# Shaping a nanobody against an S4 domain protein

A glutamate sits on a strand of the target, an RNA-binding S4 domain-containing protein from Acidobacteriota, offering its negative charge beside a patch of valines. A nanobody is modelled against this site. Both the structures and the effects on binding come from computation, without experimental measurement.

Target sequence: MADRVRLDVFLDVACLAKTRSQAKELCDGGKVEVNGERAKPHRLVGAGDRIKLTLGPGRKREVVVREVRDTHVSKAEARTLYEDVTPPPTPEELALRRMAPPPAPPKGWGRPEKKDRRALERLRGRK

Starting nanobody: QVQLVESGGGLVQPGRSLRLSCAASGYTLSGYPVAWYRQAPGKQRELVASIFSDGNTIYADSVKGRFTISRDNGKNTVYLQMNSLKPEDTAVYYCNVQKYNYWGQGTQVTVSS

Structure prediction before any mutation:
Amino acid sequence: MADRVRLDVFLDVACLAKTRSQAKELCDGGKVEVNGERAKPHRLVGAGDRIKLTLGPGRKREVVVREVRDTHVSKAEARTLYEDVTPPPTPEELALRRMAPPPAPPKGWGRPEKKDRRALERLRGRK
Amino acid sequence: QVQLVESGGGLVQPGRSLRLSCAASGYTLSGYPVAWYRQAPGKQRELVASIFSDGNTIYADSVKGRFTISRDNGKNTVYLQMNSLKPEDTAVYYCNVQKYNYWGQGTQVTVSS
């Protein structure tokens, strides 16, 4: 069992990014910090490291690594690989969220005027 | 007002023990991950031990088997029991509540003959 893995692997395996490619894009775009420093996709991470993801204007996620895996696991197990320590948003972050236009939903997703709202709610935590 | 206060540091001889305490006021530590970090002169701050909200613990390799992190929710306090101290353990030790990134001011531990 590895004691440390690449940051992009961890983000993918822990389901903090949808794919390893997305994880790499987040890192290359400066959206990922490890212990307060911007981190490249190949940065090794392990238990106790704090990872901050910037996910949009005024939107962030922060986690503390519990353990790492170098292979995919179930979604339930992926959630056990870290503890979510995201603090409440600051007033500045809330203001930024209000300035960002909501993304238009994909045309097959919902029933904007129909009964697909439940399906959209289920997808928010994943996309 | 939120405060974290570390205590229990001091000067000790190699092979001795110390117990550090991190007491919180202004909020409850139970249910939050808490960590001990240390920083030696001229070095980067490093993780020593963490206790997660569910009670699971992790340790740096350099302290495994010698240090034990624990939590007493009744006293709103997290402890670091440091046994078999070595000169390499000399540092300022900091308590950190990781969810809110709260830090104490630190307590000095010096291990020297």
């Amino acid at each position: 069992m590895a004691d440390r893995v690449r940051l992009d692997v961890f983000l993918d395996v822990a389901c903090l990014a949808k794919t390893r490619s997305q994880a790499k894009e987040l890192c290359d775009g400066g959206k990922v910090e490890v212990n307060g420093e911007r981190a490249k996709p190949h940065r090794l991470v392990g238990a106790g490291d704090r990872i901050k993801l910037t996910l949009g204007p005024g939107r962030k996620r922060e986690v503390v690594v519990r353990e790492v895996r170098d292979t995919h696991v179930s979604k339930a197990e992926a959630r056990t690989l870290y503890e979510d320590v995201t603090p409440p948003p600051t007033p500045e972050e809330l203001a930024l969220r209000r300035m960002a236009p909501p993304p238009a939903p994909p045309k097959g997703w919902g029933r904007p005027e129909k009964k697909d709202r439940r399906a959209l709610e289920r997808l928010r935590g994943r996309k | 007002q939120v405060q974290l206060v570390e205590s229990g540091g001091g000067l000790v001889q190699p092979g001795r023990s110390l117990r550090l305490s991190c007491a919180a006021s202004g909020y409850t530590l139970s249910g939050y991950p808490v960590a001990w970090y240390r920083q030696a002169p001229g070095k980067q701050r490093e993780l020593v031990a963490s206790i997660f909200s569910d009670g699971n613990t992790i340790y740096a390799d350099s302290v495994k088997g010698r240090f034990t992190i624990s939590r007493d929710n009744g006293k709103n306090t997290v402890y670091l029991q440091m046994n078999s101290l070595k000169p390499e353990d000399t540092a300022v030790y900091y308590c950190n509540v990781q969810k809110y990134n709260y830090w104490g001011q630190g307590t000095q531990v010096t291990v020297s003959s």

Numbering is sequential along each chain, rather than by an antibody scheme. Every replacement is in the nanobody, and each variant is compared with the template, the best design so far.

## Pro33 to Ser, Lys99 to Ala, Tyr100 to Asp

Pro33 in CDR1 rests on target Glu83 and Val85. In CDR3, Lys99 meets target Val85 and Tyr100 meets target Pro88. What do smaller side chains do here?

Prediction: Affinity is expected to fall, and no reliable pose emerges. Lost nonpolar surface may contribute, but the replacements cannot be judged separately.

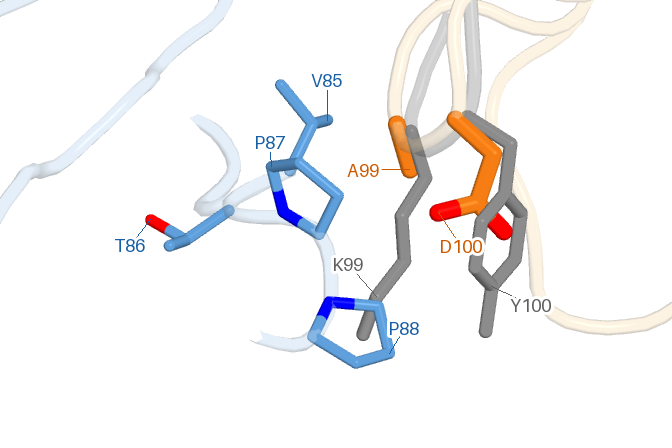
Lys99 to Ala and Tyr100 to Asp, overlaid on the earlier pose near target Val85 to Pro88, with old side chains gray, new ones orange and target residues blue. Dashes in these pictures mark polar contacts in a single prediction; a bond that most other predictions lack is treated as absent in the text.

## Asn56 to His

Asn56 in CDR2 grazes target Arg66. How does a ring compare?

Prediction: The variant is expected to be a stronger binder and becomes the template. His56 lies against target Arg66, probably offering it a broader surface.

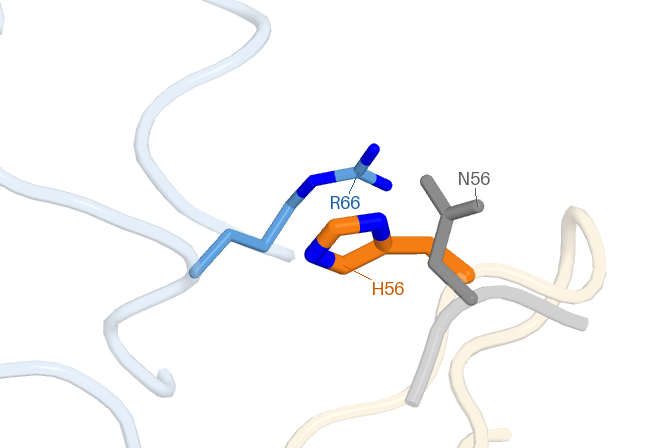
Asn56 to His beside target Arg66.

## Gly31 to Tyr, Pro33 to Arg, Lys99 to Gln

Gly31 in CDR1 brushes target Glu83, Pro33 contacts target Glu83 and Val85, and Lys99 shares that valine. What follows from enlarging CDR1 and neutralizing position 99?

Prediction: Computed affinity falls sharply. Crowding is possible, but without a dependable pose the cause stays open.

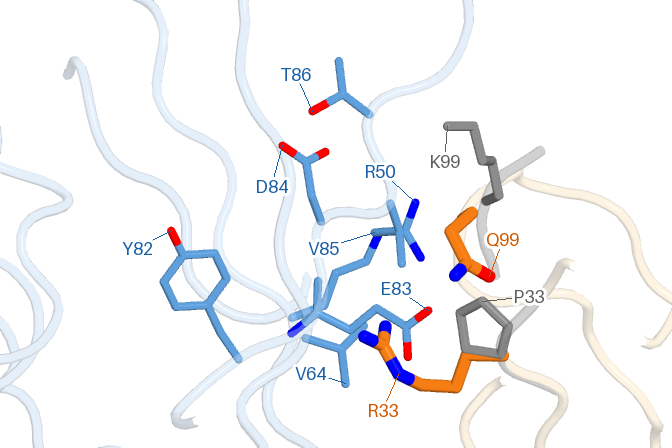
Pro33 to Arg and Lys99 to Gln, overlaid on the earlier pose near target Glu83 and Val85.

## Pro33 to Val, Phe52 to Gly, Gln98 to Glu

Pro33 borders target Glu83 and Val85, and Phe52 in CDR2 covers target Val64, Arg66 and Glu83. Gln98 in CDR3 touches target Val64 and makes a backbone hydrogen bond with target Arg50. How does the combination fare?

Prediction: A much weaker binder is expected, with no trustworthy pose. Removing the phenyl ring is a plausible cause, though untested alone here.

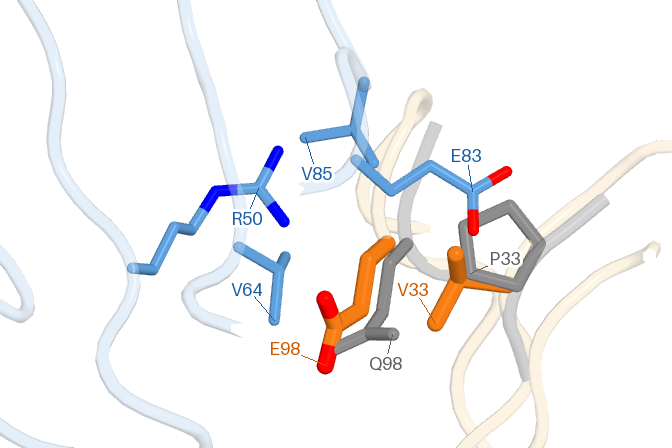
Gln98 to Glu and Pro33 to Val, overlaid on the earlier pose near target Arg50, Val64 and Val85.

## Phe52 to Asn, Asp54 to Tyr, His56 to Tyr

These CDR2 residues surround target Arg66: Phe52 and His56 press against it, and Asp54 forms a salt bridge. What happens when the rings are rearranged?

Prediction: Modelled affinity drops steeply, and placement becomes uncertain. The phenyl ring and the acid disappear together, so either loss could matter.

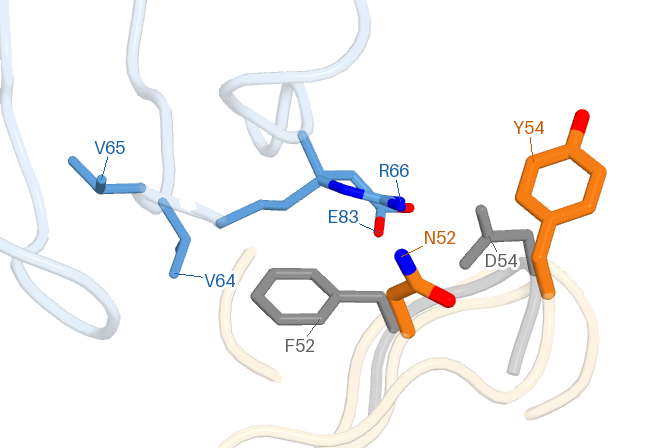
Phe52 to Asn and Asp54 to Tyr, overlaid on the earlier pose near target Val64, Arg66 and Glu83.

## Gln98 to Pro

Gln98 touches target Val64 and has its backbone hydrogen bond with target Arg50. Does proline suit this spot?

Prediction: Expected affinity rises greatly, and Pro98 is carried forward. The hydrogen bond goes, but the ring nestles against target Arg50 and Val64. Compact packing and a stiffer loop may explain the gain.

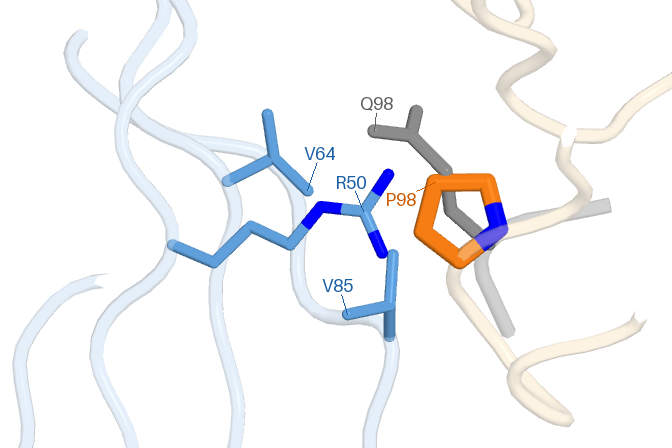
Gln98 to Pro beside target Arg50, Val64 and Val85.

## Tyr32 to Asn, Pro33 to Val, Lys99 to Arg

Tyr32 in CDR1 has no consistent target contact. Pro33 meets target Glu83 and Val85, while Lys99 lies along target Val85 and Pro87. What do these replacements do together?

Prediction: Predicted affinity rises, and all three enter the template. Asn32 skims target Glu83, Val33 additionally reaches target Val64, and Arg99 hydrogen-bonds to the backbone of target Asp84 and Thr86. This variant alone cannot apportion the credit.

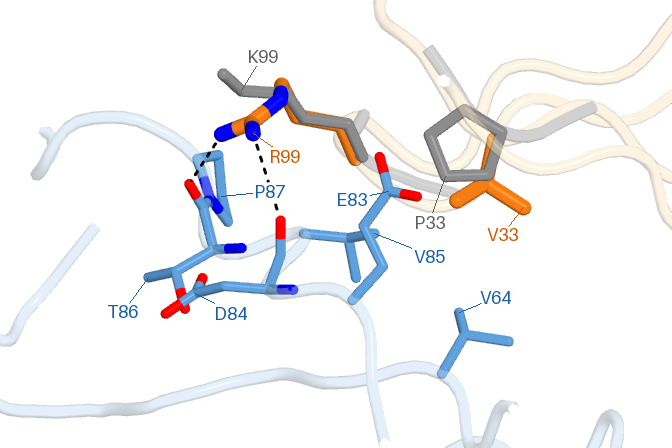
Lys99 to Arg and Pro33 to Val beside target Val64 and Glu83 to Pro87.

## Asp54 to Tyr

Asp54 pairs with target Arg66 in a salt bridge. Can an aromatic side chain take its place?

Prediction: The variant is expected to bind more weakly. Tyr54 contacts target Arg124 instead, which apparently does not make up for the lost charge pair.

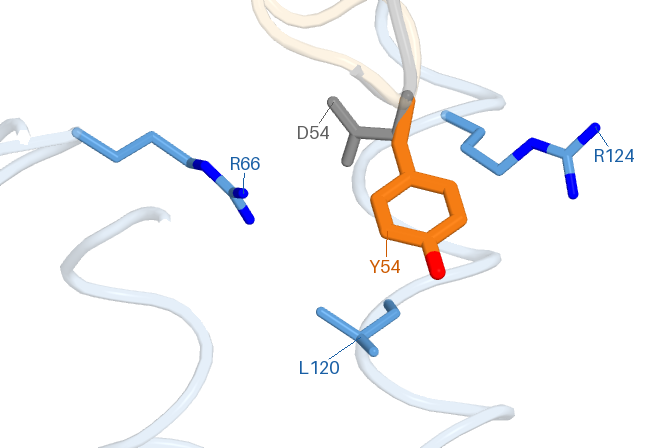
Asp54 to Tyr with target Arg66 and Arg124, the old binder overlaid on the new pose.

## Arg99 to Trp

Arg99 runs along target Val85 to Pro87, hydrogen-bonding to the backbone. How does a bulky ring behave there?

Prediction: Affinity is predicted to fall a long way. Trp99 touches target Val85, Pro88, Ala119 and Leu123, the hydrogen bonds vanish, and nanobody Tyr100 leaves the target's prolines. The rigid ring probably disrupts a fit that suits a slender, flexible chain.

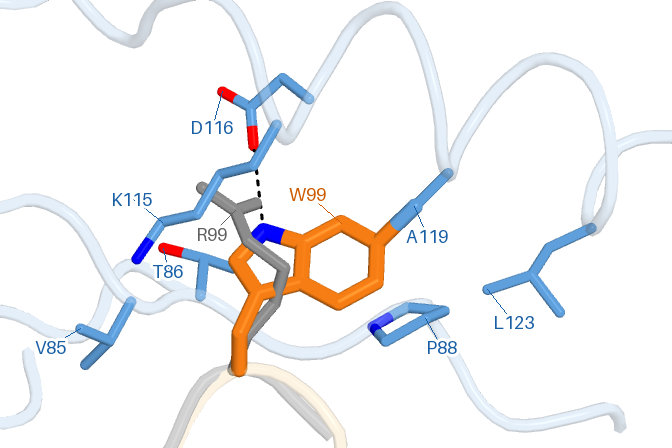
Arg99 to Trp with target Val85, Pro88, Ala119 and Leu123, the old binder overlaid on the new pose.

## Ile58 to Trp

Ile58 in CDR2 sits against target Ala47 and Gly48. What does extra bulk bring?

Prediction: This is expected to be a far weaker binder. Trp58 keeps both neighbours and even hydrogen-bonds to the backbone of target Ala47, so the contacts do not explain the loss.

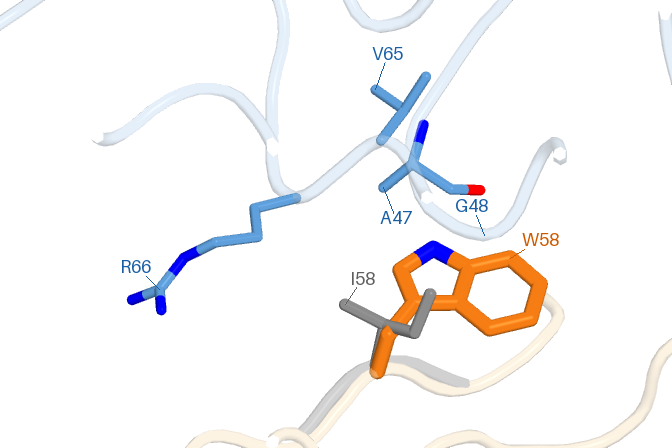
Ile58 to Trp beside target Ala47 and Gly48.

## Phe52 to Val

Phe52 now spans target Val64, Val65, Arg66 and Glu83. Is a smaller hydrophobic residue enough?

Prediction: Computed affinity plunges. Val52 only brushes target Arg66 and Glu83, and nanobody Ser53 loses its backbone hydrogen bond to that glutamate. The ring's reach seems to support both the packing and its neighbour's position.

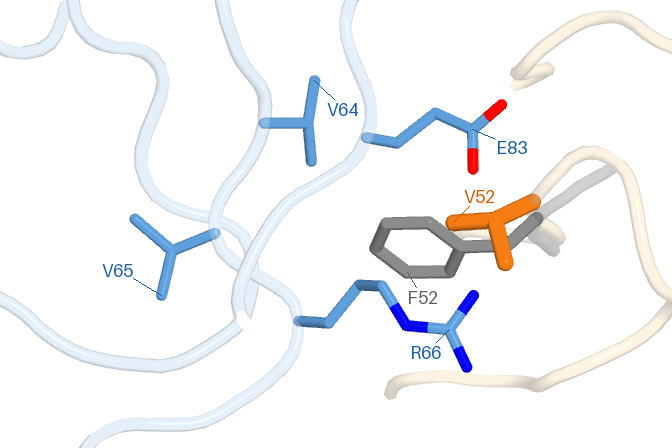
Phe52 to Val beside target Val64 to Arg66 and Glu83.

## Ser53 to Glu

Ser53 in CDR2 hydrogen-bonds to target Glu83 through both backbone and side chain. What does a longer, charged residue do?

Prediction: Predicted affinity falls. Glu53 gives up those bonds and brings two negative charges together, which probably repel. Nanobody Phe52 also slips off target Val65, although nanobody Ile58 gains target Arg66.

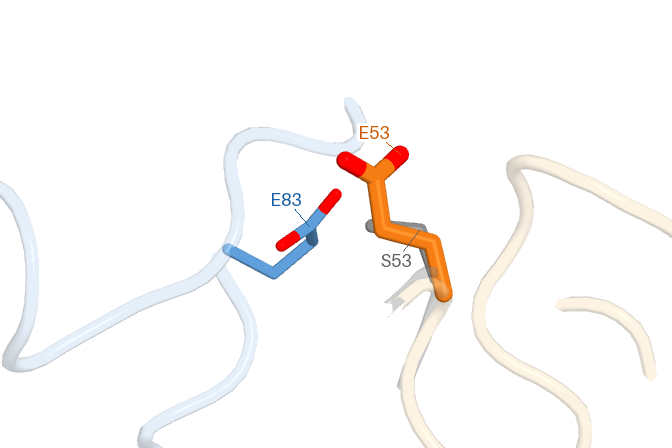
Ser53 to Glu beside target Glu83.

## Tyr100 to Gly

Tyr100 leans on target Pro87 and Pro88. How much does its side chain contribute?

Prediction: Expected affinity is about the same, and the template keeps tyrosine. Gly100 scarcely reaches target Pro87, suggesting that the ring's packing adds little.

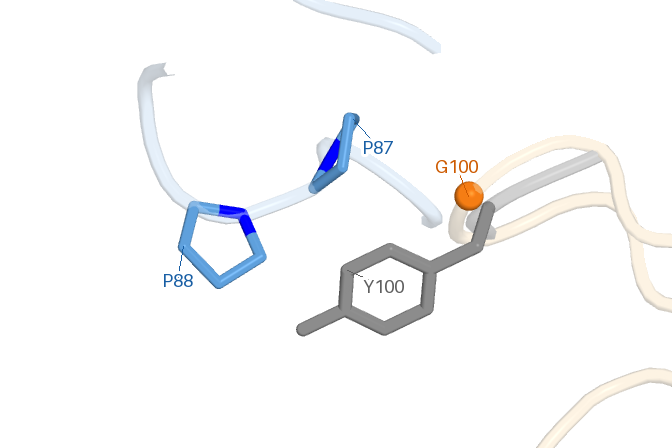
Tyr100 to Gly beside target Pro87 and Pro88.

## Arg99 to Lys

Arg99 hydrogen-bonds to the backbone of target Asp84 and Thr86. Does the kind of positive side chain matter?

Prediction: Modelled affinity hardly changes, and Arg99 stays. Lys99 lacks those bonds but still lies along target Val85 and Pro87. A long, flexible shape appears to count for more than the bonds.

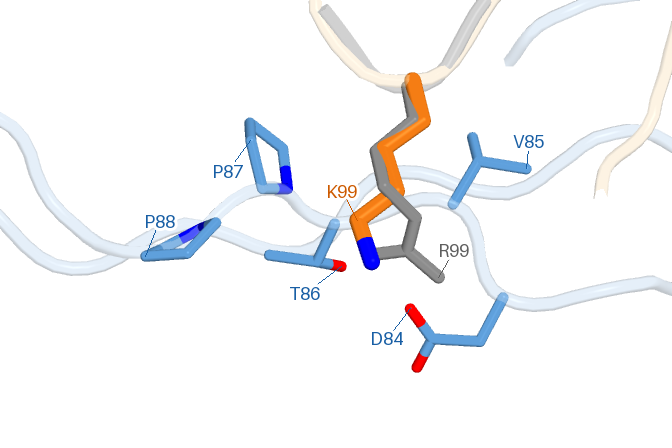
Arg99 to Lys beside target Asp84 to Pro88.

## Asn32 to Tyr

Asn32 makes only glancing contact with target Glu83. What if the original tyrosine returns?

Prediction: A weaker binder is expected. Tyr32 touches target Glu83 just as lightly, but CDR3 loses contacts: Arg99 with the backbone of target Asp84, Tyr100 with target Pro87, and Asn101 with target Arg50. Position 32 may act indirectly, by influencing how CDR3 sits.

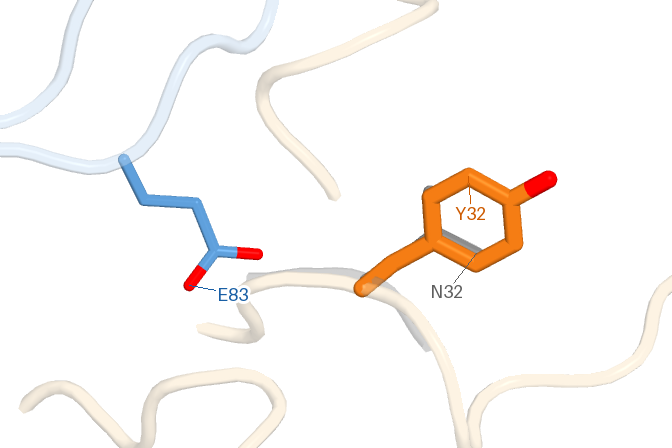
Asn32 to Tyr beside target Glu83.

## Phe52 to Asp

Phe52 covers target Val64 and Val65 along with the charged Arg66 and Glu83. How does an acid fare among them?

Prediction: Predicted affinity falls heavily, and no convincing pose remains. As with valine, losing the broad ring is the likely problem, perhaps compounded by repulsion from target Glu83.

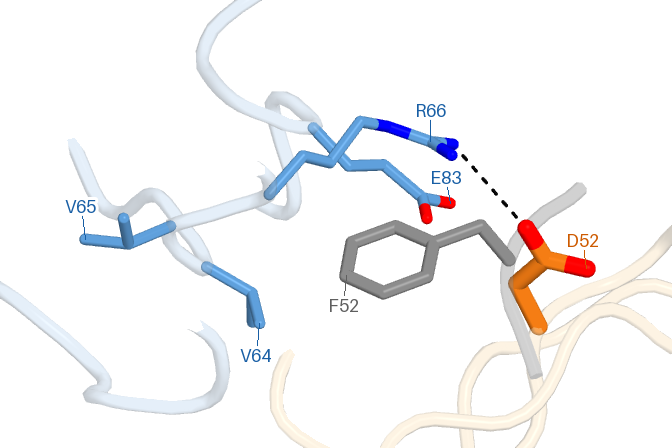
Phe52 to Asp with target Val64 to Arg66 and Glu83.

## Ile58 to Glu

Ile58 contacts target Ala47 and Gly48, with target Arg66 nearby. Does a negative charge suit this position?

Prediction: Affinity is expected to decline. Glu58 keeps target Ala47, loses target Gly48 and forms no salt bridge. Given the tryptophan result, a medium-sized nonpolar side chain seems the better fit.

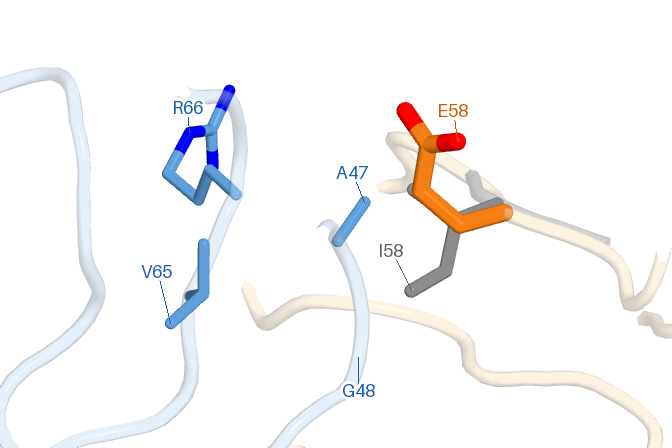
Ile58 to Glu beside target Ala47, Gly48 and Arg66.

## What the target asks of a binder

The best design carries Tyr32 to Asn, Pro33 to Val, Asn56 to His, Gln98 to Pro and Lys99 to Arg. It has a confidently modelled interface and is expected to be a much stronger binder than the starting nanobody.

Final nanobody: QVQLVESGGGLVQPGRSLRLSCAASGYTLSGNVVAWYRQAPGKQRELVASIFSDGHTIYADSVKGRFTISRDNGKNTVYLQMNSLKPEDTAVYYCNVPRYNYWGQGTQVTVSS

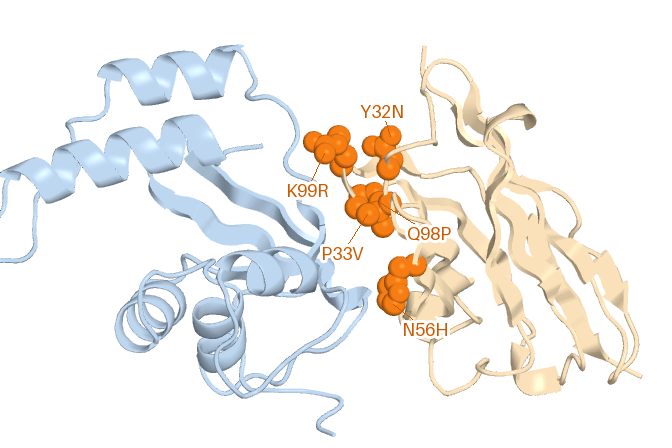
The final complex, with the target pale blue, the nanobody pale orange and side chains that differ from the start as orange spheres.

In CDR2, the predictions favor Phe52 spread across target Val64 to Arg66, a small hydrogen-bond donor at 53 for target Glu83, and an acid at 54 with histidine at 56 for target Arg66. Isoleucine at 58 suits target Ala47 and Gly48.

In CDR3, they favor proline at 98 against target Arg50 and Val64, and arginine or lysine at 99 along target Val85 to Pro87, while the ring at 100 appears dispensable. In CDR1, asparagine is preferred to tyrosine at 32. Val33 packs on the target's valines, though its benefit is never tested alone.

The predictions argue against shrinking Phe52, removing the acid at 54, placing glutamate at 53 or 58, and putting tryptophan at 58 or 99.